User: The target is a phosphoglycerate mutase family protein from Bacillota, possibly just one domain of it, and the binder is a 71-residue minibinder.

Target: MIYLMRHGADPDNRFGGWSGNGLTETGRLELHWAKHKLSDKGITSIYSSDLKRAKETAEIVADSLSLDIIYLPQFREVNNGLLAGMEKSEAFEKYPGKYWRKLAWTETWPGGESPEQFFFRIKGSWCDFKKQVGKRNALLVAHGGVINVILCLENGIAYTNKQTHFQIKDAGIVELDV

Starting binder: MILKFKSADGRHEVELKAEDGVSLEDVLEDFDEVFKENPDAVDIDDDEELEFKTKNVTIKIKGNKKEFTEN

The predicted pose of the binder on its target:
């Protein structure tokens, strides 16, 4: 059984992606609620994106479960390059019309990756991760975009950056029988 | 300090109130202790409300748990 968890809330007024921003106070409180949903799941290993908001999320859960964390940078959110962590108002002025859903399949964020590059990174990482975990009950702490790709793969849905098929809320948990 | 959130599954609303000057760390420690002593508080029934008063914080939990949204 693999559990996917989206990191807790981070600042709404900034782009995410490869941002260095951590959790908000409300995000930390929400995780102290959500971690109790994991206590009876038989989780024996915790893996996480190494971005700060995911790392902080994994630390809260790992302390509750008394487990160590294995960091997997291959599960970072989309590399949005120069927009990472930028205030949205500033980003809209500097890069007008630059939206994830408006990128062509092979068009990159400035200094970042394209939807194609993001998709194949997550697809490959997920394939390797399932092999690494085997039949153990594991938690992977990651991001909304990452979890959407994984759920598309597991449900046979063609991924596109033009639409989000699986919207996962901050601190949300998904159970996968893989 | 007043912190509020709706759980990710939409089934619970949580509010914490602490006086100014109480640290977030103290609030979180009290919050965790409530759940250690009351593990079923995360699954209260629809339209139920629980209130816990601790040294540093007042915690209100409102349930809206229903069997729905599984297709």
């Amino acid at each position: 059984m693999i559990y996917l968890m989206r990191h807790g809330a981070d600042p709404d007024n900034r782009f995410g992606g490869w941002s260095g921003n951590g959790l908000t106070e409300t995000g930390r409180l929400e995780l102290h609620w959500a971690k109790h949903k994991l206590s009876d799941k038989g989780i024996t290993s915790i893996y996480s994106s190494d971005l700060k908001r995911a790392k902080e999320t994994a630390e809260i859960v790992a302390d509750s479960l008394s487990l160590d964390i294995i960091y997997l940078p291959q599960f970072r959110e989309v590399n949005n390059g120069l927009l990472a962590g930028m205030e949205k108002s500033e980003a809209f002025e500097k890069y007008p019309g630059k939206y994830w859903r408006k990128l062509a399949w092979t068009e990159t964020w400035p200094g970042g990756e394209s939807p194609e590059q993001f998709f194949f990174r997550i697809k490959g990482s997920w394939c390797d991760f399932k092999k690494q975990v085997g039949k153990r009950n594991a938690l992977l702490v990651a991001h909304g975009g990452v979890i959407n790709v994984i759920l598309c793969l597991e449900n046979g849905i063609a991924y596109t950056n033009k639409q989000t098929h699986f919207q996962i809320k901050d601190a949300g948990i998904v159970e996968l029988d893989v | 300090m007043i912190l509020k959130f709706k759980s990710a599954d939409g089934r619970h609303e949580v509010e914490l109130k602490a006086e100014d000057g109480v640290s977030l760390e103290d609030v979180l420690e009290d919050f965790d202790e409530v759940f250690k002593e009351n593990p079923d508080a995360v699954d209260i029934d629809d339209d139920e409300e629980l209130e816990f008063k601790t040294k540093n914080v007042t915690i209100k939990i409102k349930g809206n748990k229903k069997e729905f949204t599984e297709n």

Where do they meet?

Advisor: Mainly along a helical stretch of the target from E25 to K37, which presents L29, H32, W33 and H36, with K169 to G172 at the edge. All structures and outcomes here are computed, and none is measured. Each mutant is compared with the baseline, the best binder so far.

User: Does the K36E/V42L mutant hold onto the target as well as the starting binder?

Advisor: Yes, and it is predicted to hold even better. In the binder's second helix, V42 packs against target W33 and makes a backbone hydrogen bond to K37. Leucine gives up that bond but touches both W33 and H36, so its longer reach may help. Binder position 36 has no steady contact either way, though neither edit can be credited alone. Both enter the baseline.

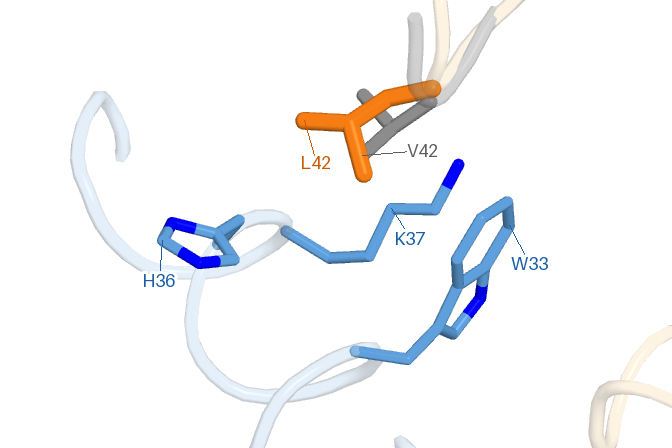
V42L beside target W33, H36 and K37, with the old side chain gray, the new one orange and target residues blue. Only one of the repeated predictions is pictured each time, with dashes for its possible hydrogen bonds; the description keeps to bonds found in a majority of the models.

User: How does predicted affinity change with L24Q/F35P?

Advisor: It falls sharply, and no reliable bound arrangement emerges. Both positions lie in the binder's first helix, L24 against target E25 and F35 against W33 and H36. Proline removes an aromatic ring and a backbone hydrogen-bond donor, which may disturb the helix, while glutamine makes the other contact polar.

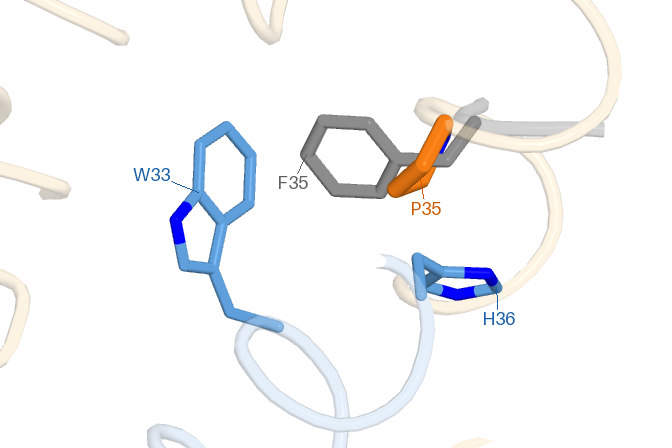
F35P with target W33 and H36.

User: Can L24A/E67Y out-bind the baseline?

Advisor: No, it is predicted to fall far short, with its placement uncertain. Alanine removes most of the side chain that meets target E25. Binder E67 is a loop residue without steady contact, so lost packing at 24 is the simpler explanation, though the tyrosine could also matter.

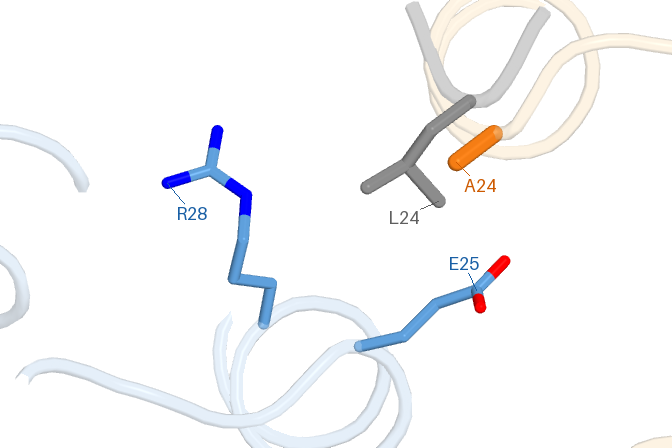
L24A near target E25 and R28.

User: Does A8K/L28I improve binding?

Advisor: No, predicted binding is much worse, and the complex is poorly defined. The binder's loop residue A8 only grazes target E30 and K169 to G172, where lysine may lack room. Binder L28, in the first helix, rests on target R28, L29 and H32. Isoleucine is equally hydrophobic, but branches nearer the backbone and may fit differently.

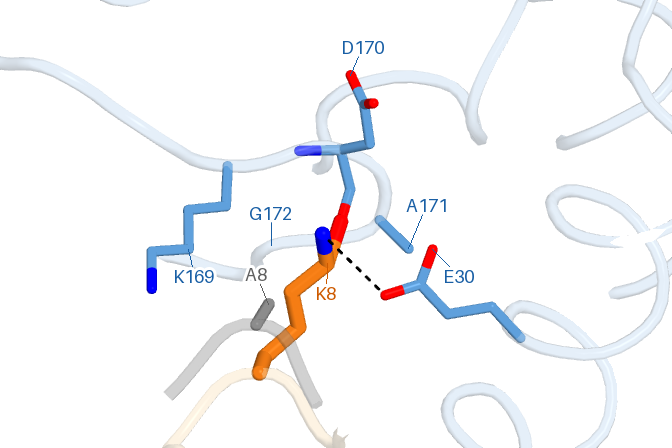
A8K beside target E30 and K169 to G172.

User: Does H12L/F31L make the binder stickier?

Advisor: No, it is expected to be far less sticky, and its position on the target is unresolved. H12, on the binder's second strand, leans on target W33, while F31 in the first helix spans L29, H32 and W33. Both edits remove a flat ring beside the tryptophan, which leucine may replace poorly.

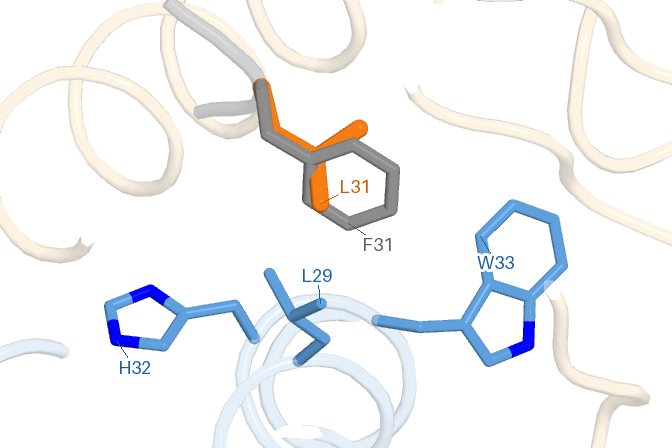
F31L with target L29, H32 and W33.

User: Does L24H/D32E keep the baseline's grip?

Advisor: No, the predicted grip is far weaker, with no dependable docking. Binder D32, in the first helix, packs against and hydrogen-bonds to target H32 and forms a salt bridge with K35. Glutamate keeps the charge, but its extra carbon may misalign those interactions. Replacing the leucine beside target E25 with histidine could equally be responsible.

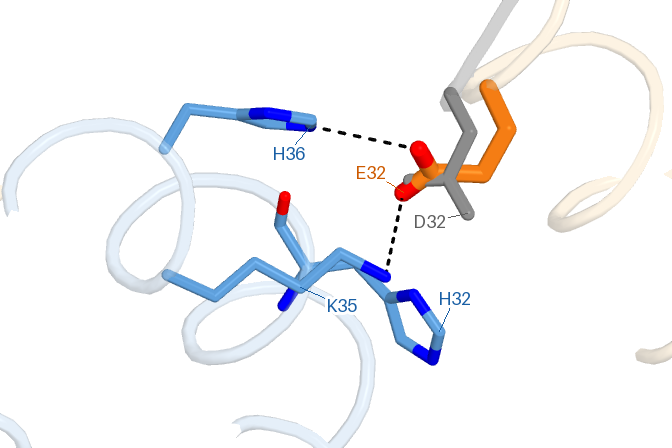
D32E near target H32, K35 and H36.

User: What happens to predicted affinity with L42I/I61V?

Advisor: It falls. Binder I42 keeps target W33 and H36, adds packing against K37 and restores the backbone hydrogen bond there. On the binder's fourth strand, V61 still touches W33, as isoleucine does. The contacts do not explain the decline, and gaining some is no guarantee of a better prediction.

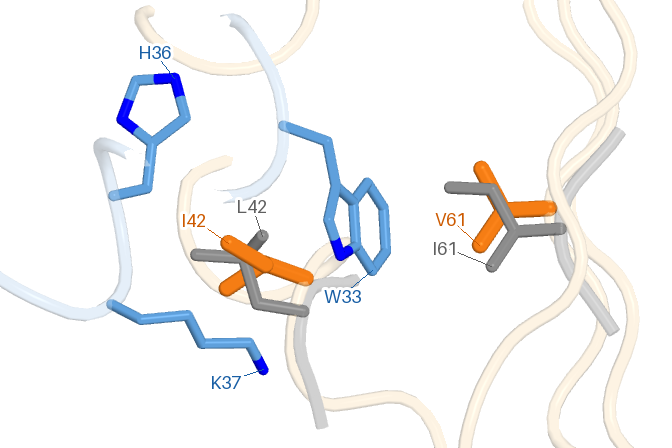
L42I and I61V with target W33, H36 and K37.

User: Can H12L/L28A beat the baseline?

Advisor: No, it trails badly in the predictions and finds no trustworthy placement. The binder loses its histidine ring beside target W33, and alanine probably cannot fill the space L28 occupies against target R28, L29 and H32. Either loss could account for this.

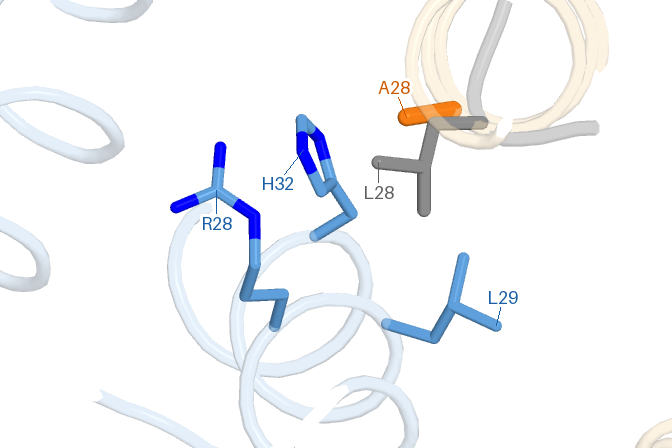
L28A facing target R28, L29 and H32.

User: Is binding improved by A8R/H12L?

Advisor: No, computed binding is much worse, without a well-defined complex. Arginine puts a long, positive side chain where alanine just brushes the target's K169 to G172, so crowding or repulsion is plausible. H12L also changes the contact with target W33, and the two effects cannot be separated.

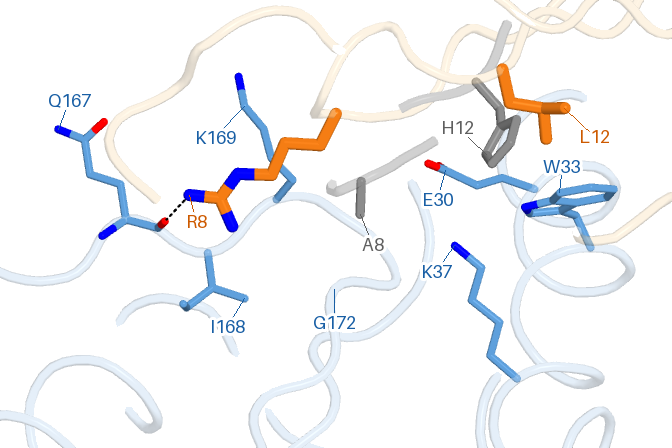
A8R and H12L near target residues including E30, W33, K37 and K169.

User: Is the binder stickier with L28S/D32S?

Advisor: No, it is predicted to be much less sticky, with no settled way of binding. These binder residues sit one helical turn apart, and both contact target H32. Small, polar serines would be expected to supply neither leucine's hydrophobic bulk nor aspartate's charge for target K35.

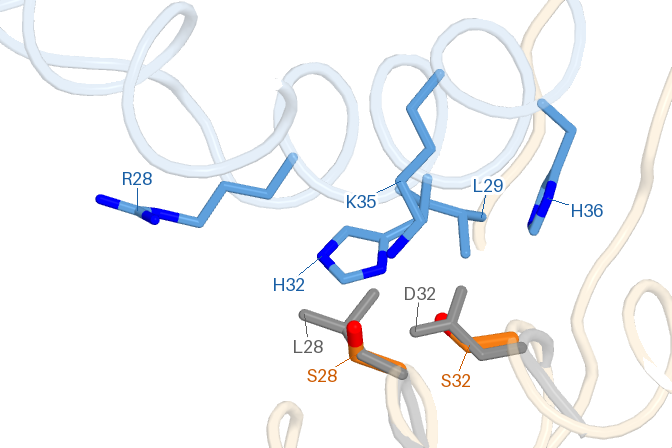
L28S/D32S laid onto the earlier design's pose, with target R28, L29, H32, K35 and H36.

User: Does E19K/D46E still hold on as well?

Advisor: Yes, and better still in the predictions. Both positions are in binder loops, and neither makes steady contact with the target before or after. One edit reverses a charge and the other lengthens an acidic side chain, but the contacts offer no explanation for the gain. Both join the baseline.

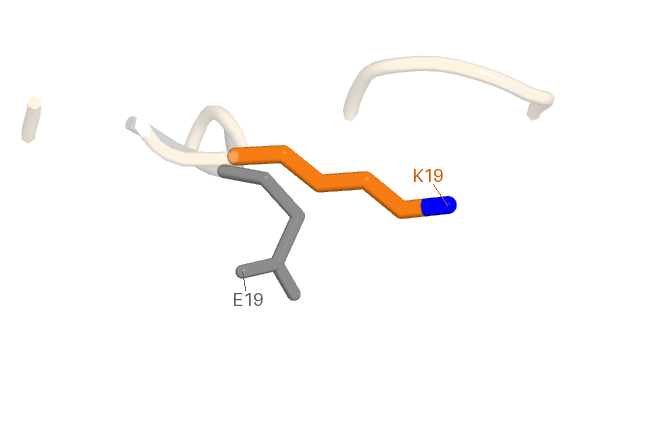
E19K, with no target residue close enough to be drawn.

User: Describe the change in predicted affinity from L3V/F35Q.

Advisor: It drops steeply. On the binder's first strand, V3 keeps leucine's contact with target L29 and adds T26, while binder L24 also reaches L29. Q35 still lies against target W33 and H36 and gains a hydrogen bond to the backbone of H32. Burying a polar amide against those rings may cost more than the bond returns, although the smaller valine could contribute.

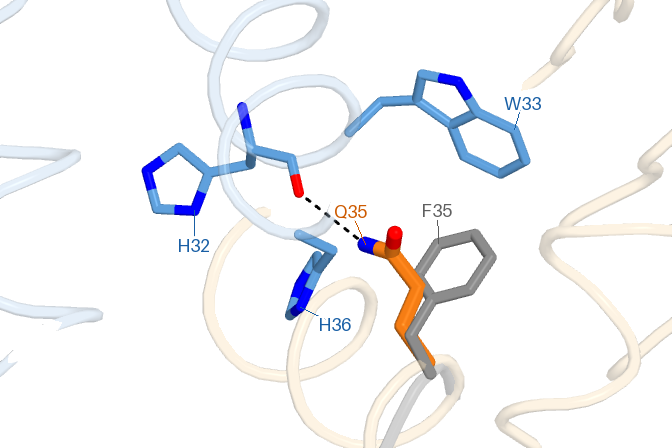
F35Q with target H32, W33 and H36.

User: Can L16A/F35L outdo the baseline?

Advisor: Yes, it is predicted to. A16, on the binder's second strand, still touches target L29, and binder L35 keeps phenylalanine's contacts with W33 and H36. Set beside proline and glutamine, this suggests that 35 suits a hydrophobic, helix-friendly residue and needs no ring, though each comes with a second edit. The gain appears despite binder R11 now lying near the similarly charged target K37. Both edits carry forward.

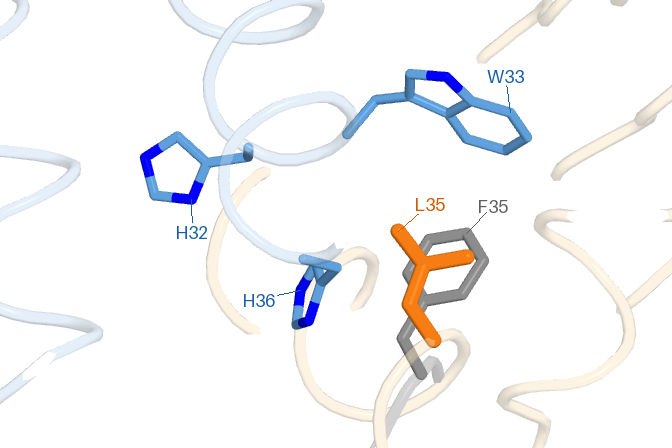
F35L with target H32, W33 and H36.

User: Does A8R/F31I help binding?

Advisor: No, modelled binding is far worse, and the docking is unreliable. Arginine again replaces the small alanine at the target's K169 to G172 edge. Isoleucine at binder position 31 may be too compact to cover target L29, H32 and W33 as phenylalanine does.

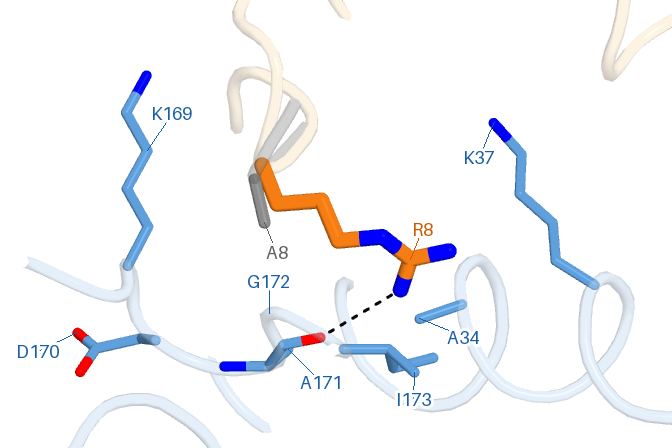
A8R near target A34, K37 and K169 to I173.

User: Does D32L/L42Y add stickiness?

Advisor: No, predicted stickiness is greatly reduced, and no convincing complex forms. Leucine cannot make the binder aspartate's hydrogen bond to target H32 or its salt bridge to K35. Tyrosine may also be too bulky for the place L42 fills against target W33 and H36.

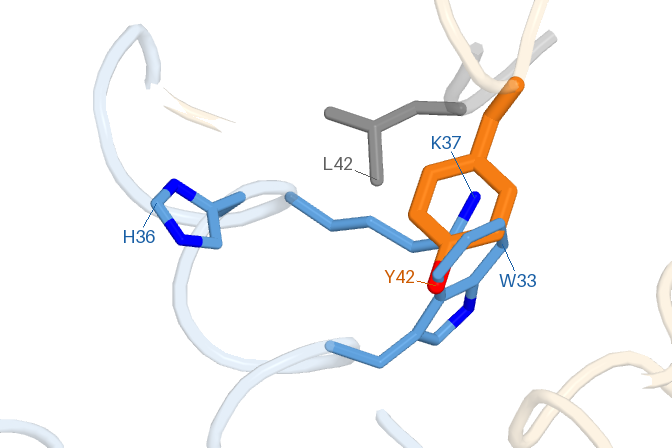
L42Y laid onto the earlier design's pose, with target W33, H36 and K37.

User: On the present baseline, does H12L/F31L hold on as well?

Advisor: No, it is again predicted to hold far less well, though this time the contacts can be read. Both leucines touch the same target residues as the rings they replace, but binder D32 stops packing against target H32, and I61 loses W33. Binder D9 gains a salt bridge to target K37, and R11 is no longer near that lysine. Those favorable charge changes apparently cannot offset looser packing.

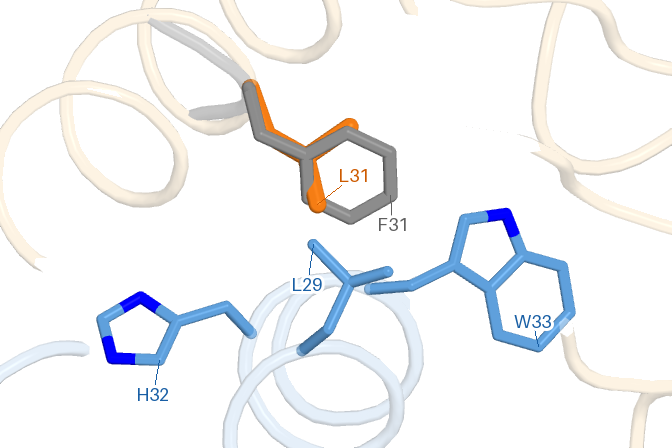
F31L against target L29, H32 and W33.

User: How does F5L/E36K affect predicted affinity?

Advisor: It falls a long way. F5, on the binder's first strand, contacts target L29, E30 and W33, and leucine keeps only the first two. Binder position 36, returning to lysine, merely skims target H36 either way. D9 again pairs with target K37 as R11 loses its proximity. Losing the W33 contact is a likely cause, but the charge reversal may share the blame.

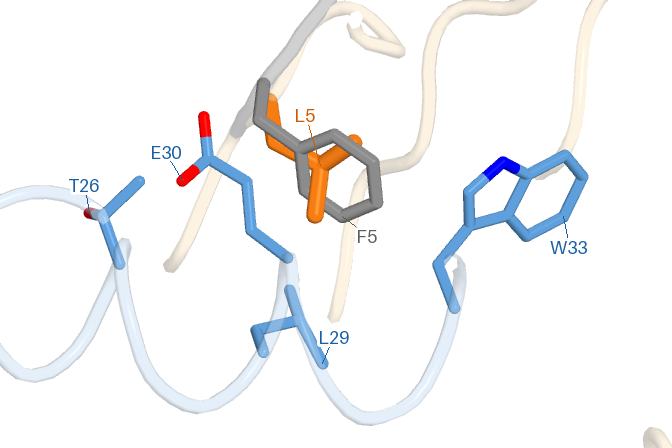
F5L with target T26, L29, E30 and W33.

User: Can V14W/L24N bind more tightly than the baseline?

Advisor: No, it is predicted to fall far short, with no secure placement. V14, on the binder's second strand, is one of several residues around target W33, where a tryptophan may not fit. Asparagine also replaces the leucine against target E25 with something shorter and polar.

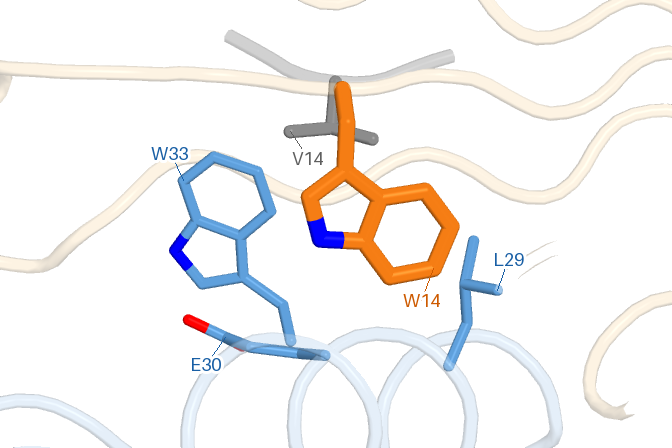
V14W laid onto the earlier design's pose, with target L29, E30 and W33.

User: Which design is best overall?

Advisor: The one carrying L16A/E19K/F35L/K36E/V42L/D46E. It is predicted to bind far better than the starting binder, with a confidently modelled interface.

Final binder: MILKFKSADGRHEVEAKAKDGVSLEDVLEDFDEVLEENPDALDIDEDEELEFKTKNVTIKIKGNKKEFTEN

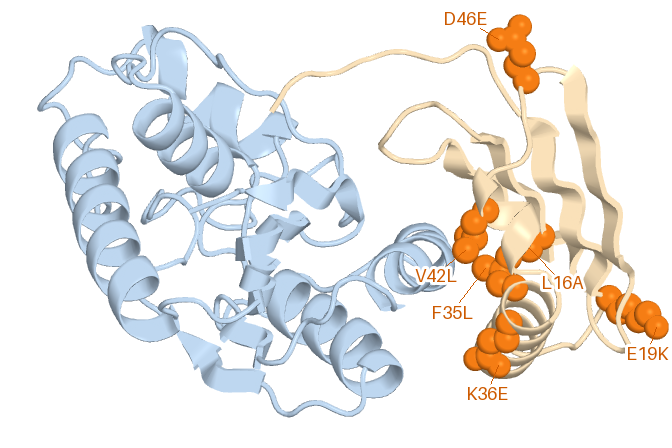
The whole final complex, with the target pale blue, the binder pale orange and side chains that differ from the start as orange spheres.

User: What does this target want from a binder?

Advisor: The predictions favor a close, mostly hydrophobic fit around target W33 and L29. Binder F5 and F31 touch both, while S7, H12, V14, L35, L42 and I61 complete the surroundings of W33, and L3, A16 and L28 cover L29. The favored design has rings at binder positions 5, 12 and 31 and leucines at 24, 28, 35 and 42. Its polar anchor is D32, a short acidic side chain that meets target H32 and K35.

The predictions argue against long positive residues at binder position 8, proline or glutamine at 35, large aromatics at 14 or 42, and the replacements tried at 24, 28 and 32. Since every mutant carries two edits, these preferences remain inferences. Overall, they favor preserving the packing around target W33 over adding hydrogen bonds or salt bridges at its edges.